# Reshaping a nanobody against the ATP synthase epsilon chain

The binder, a nanobody, covers a surface of two helical stretches and nearby loops on the ATP synthase epsilon chain from Planctomycetota. All structures and binding outcomes here are computed estimates, not measurements.

Target sequence: MVGLLRGKFQVVLLTPKAKLLEARVGSVVLPAHDGQMGILRNHCPTLAELGFGVMQVREIADRSDAFYIIEGGFVRISENHVTVLAYAVTTFEGKTAKEADLMVSHAQSVVAGQEYIRSQQESISRKKAEYIIQMAELAAVQSPEMTDQ

Starting binder: QVQLVESGGGLVQAGGSLRLSCAASGFTLGSYTTAWFRRAPGKEREFVAAITWSLGYTYYTDSVKGRFTISRDHAKNTVSLQMNSLRPEDTAVYYCARRSWRPRGLSDENFYYWGQGTRVTVSA

A model of the two together, with the target as the first chain:
Amino acid sequence: MVGLLRGKFQVVLLTPKAKLLEARVGSVVLPAHDGQMGILRNHCPTLAELGFGVMQVREIADRSDAFYIIEGGFVRISENHVTVLAYAVTTFEGKTAKEADLMVSHAQSVVAGQEYIRSQQESISRKKAEYIIQMAELAAVQSPEMTDQ
Amino acid sequence: QVQLVESGGGLVQAGGSLRLSCAASGFTLGSYTTAWFRRAPGKEREFVAAITWSLGYTYYTDSVKGRFTISRDHAKNTVSLQMNSLRPEDTAVYYCARRSWRPRGLSDENFYYWGQGTRVTVSA
Repeated sequence: MVGLLRGKFQVVLLTPKAKLLEARVGSVVLPAHDGQMGILRNHCPTLAELGFGVMQVREIADRSDAFYIIEGGFVRISENHVTVLAYAVTTFEGKTAKEADLMVSHAQSVVAGQEYIRSQQESISRKKAEYIIQMAELAAVQSPEMTDQ
Repeated sequence: QVQLVESGGGLVQAGGSLRLSCAASGFTLGSYTTAWFRRAPGKEREFVAAITWSLGYTYYTDSVKGRFTISRDHAKNTVSLQMNSLRPEDTAVYYCARRSWRPRGLSDENFYYWGQGTRVTVSA
């Protein structure tokens, strides 16, 4: 039995190249410069700098939760509109399963400290590899719409 | 040969406790999600709890929150389910299962490796 939904608000995620998300959602967690920032409906007006970390978007109508690695930017919150302007974003959205699997496997090898060099792939920092693993694990266990049981 | 092996099932009185264990042989549980499912007689298999390997994020079905605790042991390559305050309704065959990282829900069709199951019987 579905109870009354928490109030929703609009979120938009932009980079210089694209609009990556525009949706009504129940909550957002952002990597603010000095820690995590949680956003619900009726959040006060805010302008804040973003750091490096995982943006979590939950209770999106008609789809699963979404997760993005944000690499700096700003957030503006006003009148139940949240606009995230990110300098760069890494996400599994739009990737094939094979592409996403390779991305996670590469991140795992970086965190494990393996010295074997990937012949054709660019290196990624250990910090970014750790966030890729975090993003993957959050996506793997998040199911706000468990069908039952 | 790659296998998931459950252990720790048995007969226990209501209010009692059991600890289930899931061990992998032939592979590491690695950066994968491991979950426990259960099937009571005459019912469909249902999700119980899940844990991720690297960071240990957990999720529980509502009926077991506060009573069951899922954990992982990197050194032993195992995942465990501590079941406290057991009720007759918890009687089932318990299965551990593994999925890849892929961003999907916790339904059983997203889990591709399954153990054989271990029976838990909770008497009134």

Numbering is sequential along each chain and follows no antibody scheme. Each variant is compared with the baseline, the best design so far.

## 1. Y57R

Binder Y57, in CDR2, has no assignable contacts because the starting design cannot be placed reliably on the target. Would I regret ordering Y57R?

Prediction: Probably; binding gets worse. The pose stays uncertain, leaving the loss unexplained.

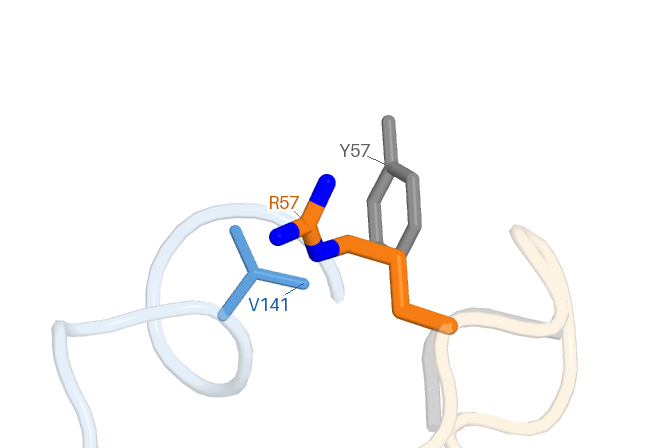
Y57R near target V141, with the old binder laid onto the new pose (old side chain gray, new orange, target residues blue). Here and below, any dashes link polar atoms that lie close in one sampled model; a bond that most other predictions lack is treated as absent in the text.

## 2. S107R

Binder S107, in CDR3, likewise has no known partner. What is the expected outcome of S107R?

Prediction: Probably unchanged binding. Arginine only grazes target P144 and E145, perhaps too lightly to matter, and is not kept.

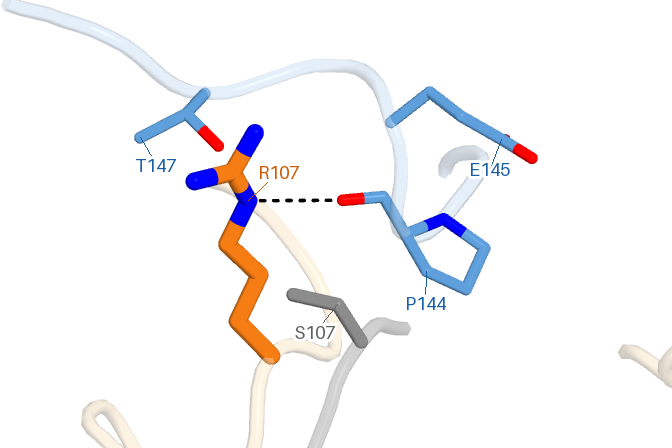
S107R beside target P144, E145 and T147.

## 3. S54K

What binder S54 in CDR2 touches is unclear. After S54K, does the binder hold on more or less avidly?

Prediction: Less avidly, it seems. No dependable pose shows why.

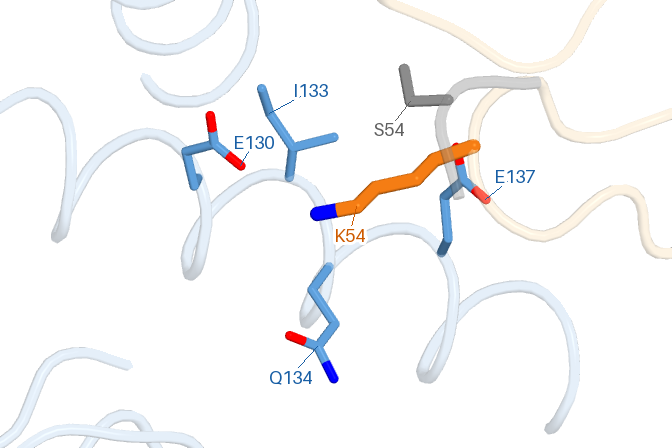
S54K with target E130, I133, Q134 and E137.

## 4. L55G

The binder's neighboring L55 also lacks defined contacts. Does L55G damage the interface?

Prediction: Yes, binding likely suffers. Glycine removes a hydrophobic side chain, but the pose is too uncertain to identify a lost contact.

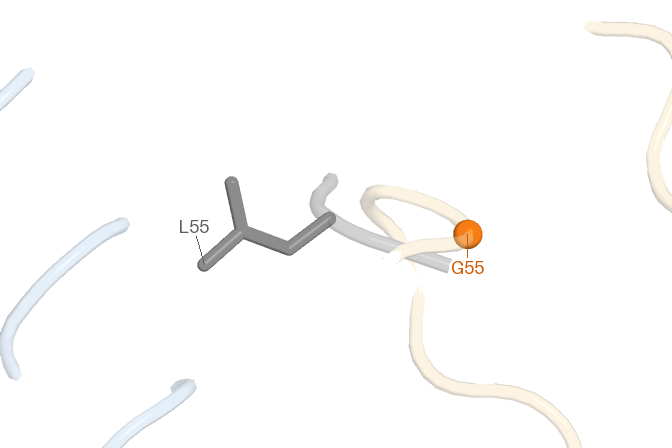
L55G, with the old binder laid onto the new pose and no target residue close enough to draw.

## 5. T52S

Binder T52, in CDR2, has no established partner. Is T52S a replacement I'd regret?

Prediction: Probably; binding weakens. The pose remains unresolved, though serine keeps the hydroxyl, suggesting that threonine's methyl group matters.

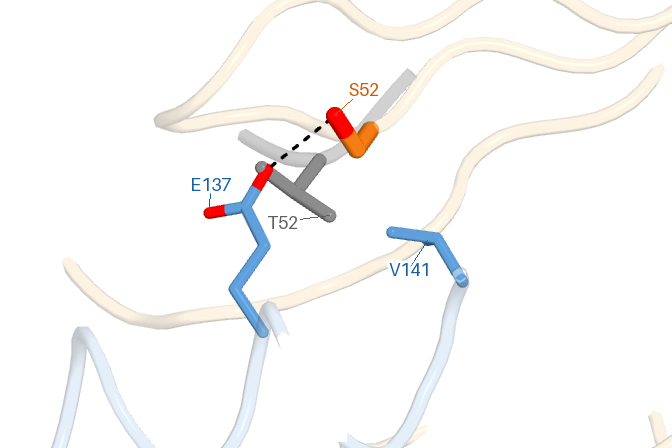
T52S beside target E137 and V141.

## 6. Y57Q

With binder Y57's contacts still unknown, what should I expect from Y57Q?

Prediction: Probably diminished binding. Losing the aromatic ring may be the cost, as with arginine, but no reliable pose confirms it.

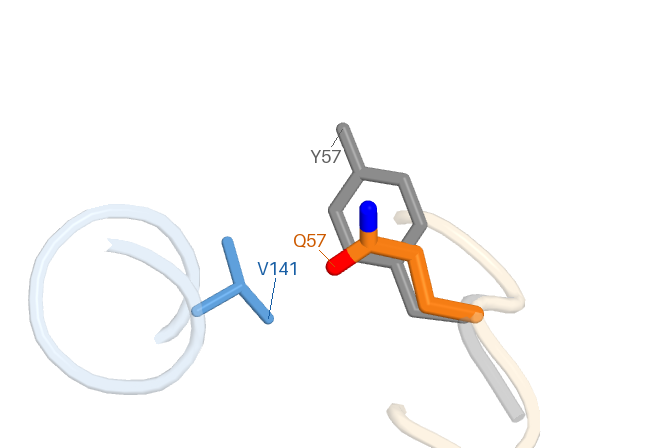
Y57Q near target V141, with the old binder laid onto the new pose.

## 7. S54T

Binder S54 remains unplaced on the target. Is binding more or less avid after S54T?

Prediction: More avid, it seems, and S54T enters the baseline. A credible pose emerges, with T54 resting against target I133 and hydrogen bonding to E137 through both backbone and side chain. Threonine plausibly suits this mixed patch by adding a methyl while keeping the hydroxyl, which lysine lacks.

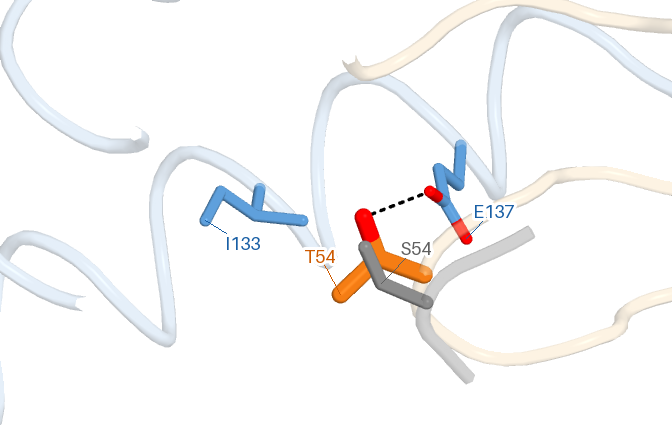
S54T beside target I133 and E137.

## 8. Y59P

Binder Y59, in CDR2, lies against target P144. Does Y59P harm the interface?

Prediction: Yes, binding likely suffers greatly. The pose becomes unreliable, perhaps because proline both removes the aromatic contact and distorts the backbone.

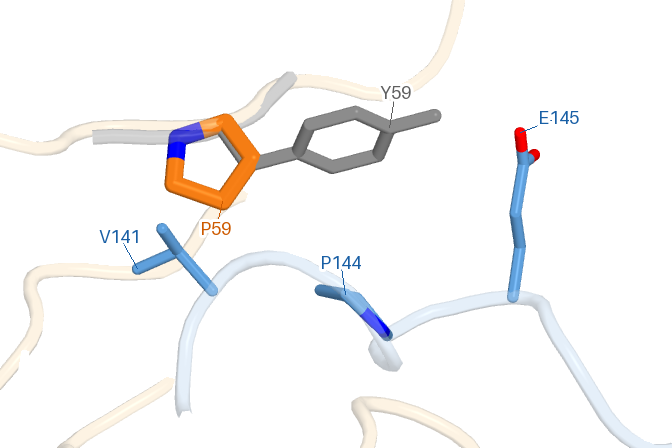
Y59P laid onto the baseline pose, near target V141, P144 and E145.

## 9. T33V

Binder T33, in CDR1, just brushes target A140. Would I regret choosing T33V?

Prediction: No, modelled binding improves, and T33V is kept. Valine's contact with A140 is equally light, but binder S31 and T54 gain hydrogen bonds to target Q108. The benefit may be indirect, through a shift in the loops.

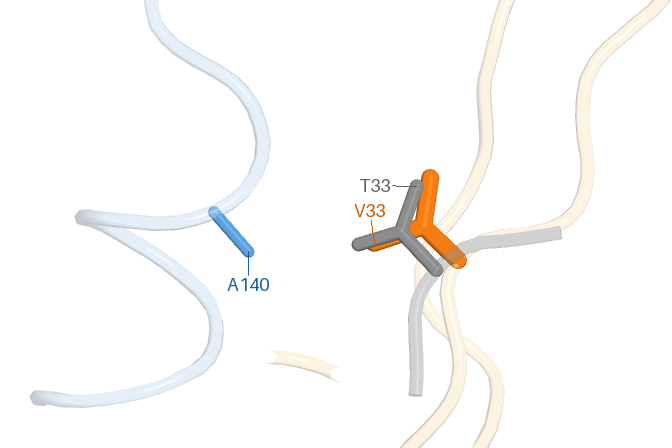
T33V beside target A140.

## 10. T52K

Binder T52 now hydrogen bonds to target E137 and nestles against E137 and V141. What outcome is expected for T52K?

Prediction: Probably greatly diminished binding, with no trustworthy pose. Although its charge complements glutamate, lysine may be too long for this spot.

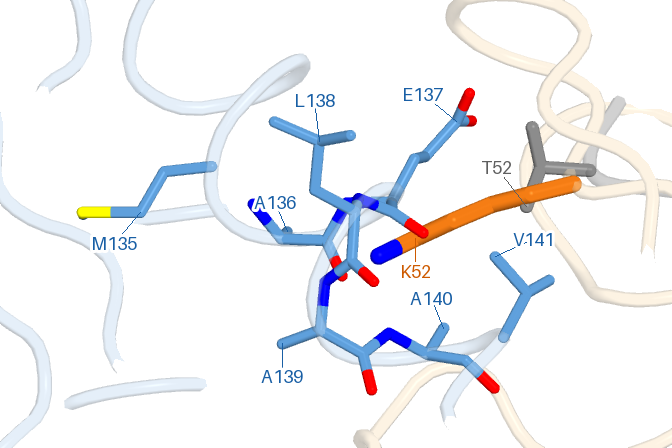
T52K laid onto the baseline pose, along target M135 through V141.

## 11. S31L

Binder S31, in CDR1, hydrogen bonds to target Q108 and E137 and leans on the latter. Does S31L make binding more or less avid?

Prediction: More avid, apparently, so S31L is carried forward. Leucine fits against target V104, Q108 and I133, spanning both helical stretches. Burying nonpolar surface seems to outweigh losing serine's hydrogen bonds and the one from binder T54 to target Q108.

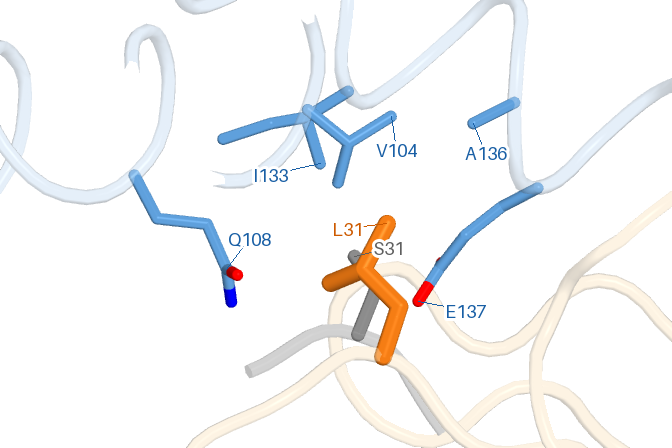
S31L among target V104, Q108, I133, A136 and E137.

## 12. Y57N

Binder Y57 now lies across target Q134, E137 and L138, hydrogen bonding to Q134. Can you tell me whether Y57N damages the interface?

Prediction: Yes, binding likely suffers. Asparagine only skims E137 and L138, and packing is lost between binder V33 and target A140, and between binder R102 and target D101. Binder P103 gains contact with target Q142, and binder R104 forms backbone hydrogen bonds with target A140 and Q142, apparently too little compensation.

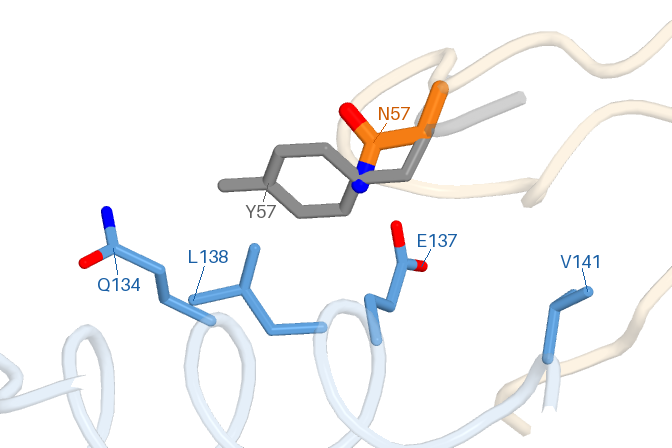
Y57N with target Q134, E137, L138 and V141.

## 13. L55P

Binder L55 now covers target I133, Q134 and E137, and its backbone hydrogen bonds to E137. Is L55P something I'd regret ordering?

Prediction: Probably; binding gets much worse, and the pose turns uncertain. Proline lacks a backbone NH and leucine's reach, so it may sacrifice both bond and packing.

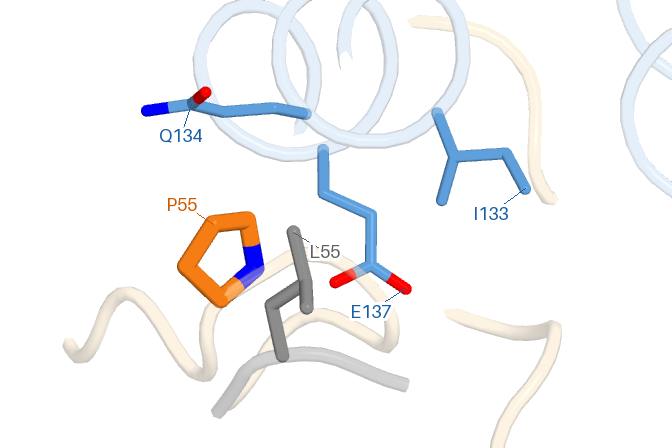
L55P laid onto the baseline pose, near target I133, Q134 and E137.

## 14. L55G

Binder L55 still rests on target I133, Q134 and E137. What is expected of L55G on this baseline?

Prediction: Probably much weaker binding. Glycine keeps the backbone bond to E137 but loses the packing, and binder W101 loses its hydrogen bond to target D101. Leucine's side chain therefore appears important in itself.

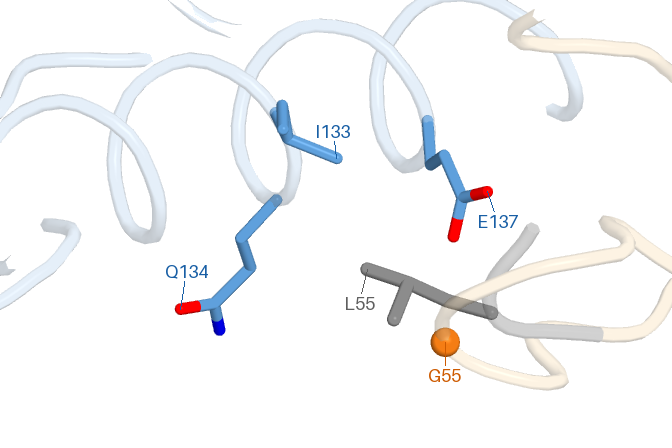
L55G beside target I133, Q134 and E137.

## 15. Y57H

Binder Y57 contacts target Q134, E137 and L138. After Y57H, does the nanobody bind more or less avidly?

Prediction: Far less avidly, it seems. Histidine scarcely reaches E137 and makes no bond to Q134. A smaller, more polar ring apparently cannot stand in for tyrosine.

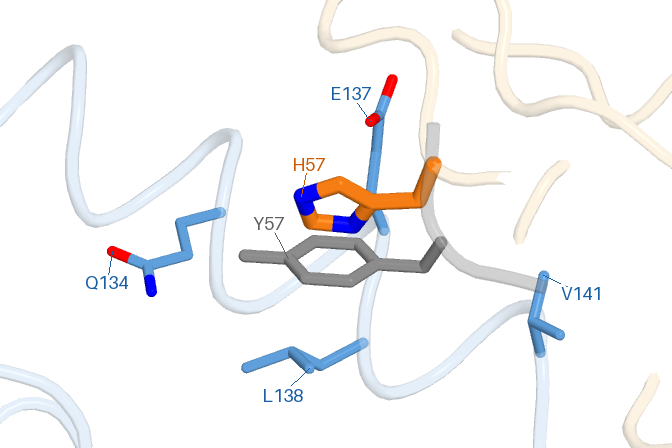
Y57H with target Q134, E137, L138 and V141.

## 16. V33M

Binder V33 now sits against target A140. Does V33M hurt the interface?

Prediction: Yes, binding likely suffers severely. No reliable pose remains, but the longer methionine may crowd a space that fits valine.

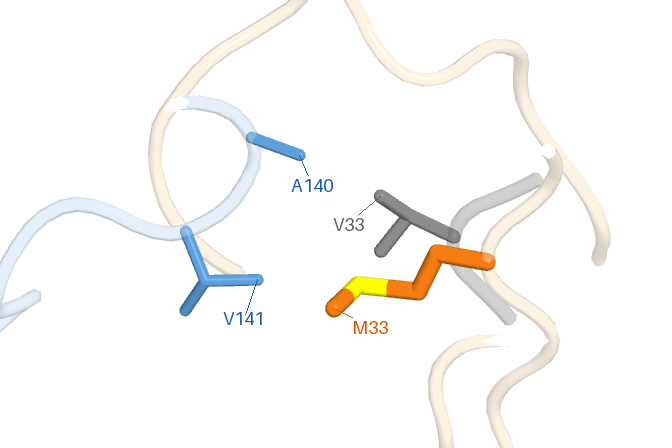
V33M beside target A140 and V141.

## What does this target want from a binder?

The best design combines S31L, T33V and S54T. It is predicted to bind far better than the start, with moderate confidence in its interface.

Final binder: QVQLVESGGGLVQAGGSLRLSCAASGFTLGLYVTAWFRRAPGKEREFVAAITWTLGYTYYTDSVKGRFTISRDHAKNTVSLQMNSLRPEDTAVYYCARRSWRPRGLSDENFYYWGQGTRVTVSA

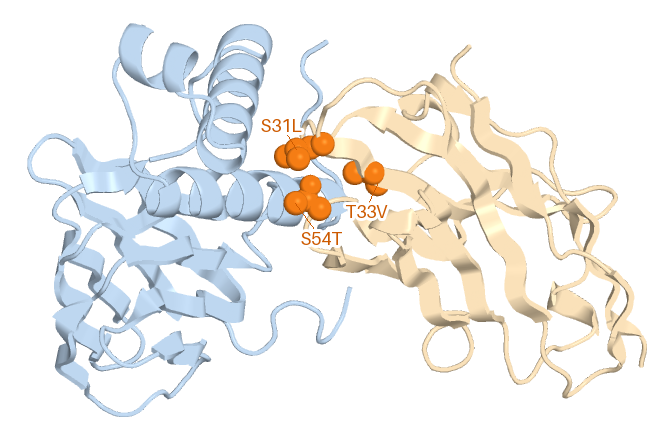
The final complex, with the target pale blue, the binder pale orange and the side chains changed by S31L, T33V and S54T as orange spheres.

The predictions favor a CDR2 built around target E137. Threonines at binder positions 52 and 54 supply compact packing and hydrogen bonds, leucine at 55 covers target I133 and Q134, and tyrosine at 57 reaches Q134 and L138. In CDR1, they favor hydrophobic leucine at 31, against target V104 and I133, and small, nonpolar valine at 33, against A140.

CDR3 completes the modelled interface through residues that no variant tests. Binder W101 contacts hydrophobic target F92, A100, V104 and A136 and hydrogen bonds to D101, which also forms a salt bridge with binder R102. Binder R99 bonds to the backbone of target A140, and binder P103 rests on target A139.

The predictions argue against lysine at binder positions 52 and 54 despite the nearby glutamate, proline at 55 or 59, and methionine at 33. They also disfavor trimming T52 or L55, or trading Y57 for a charged or smaller polar side chain.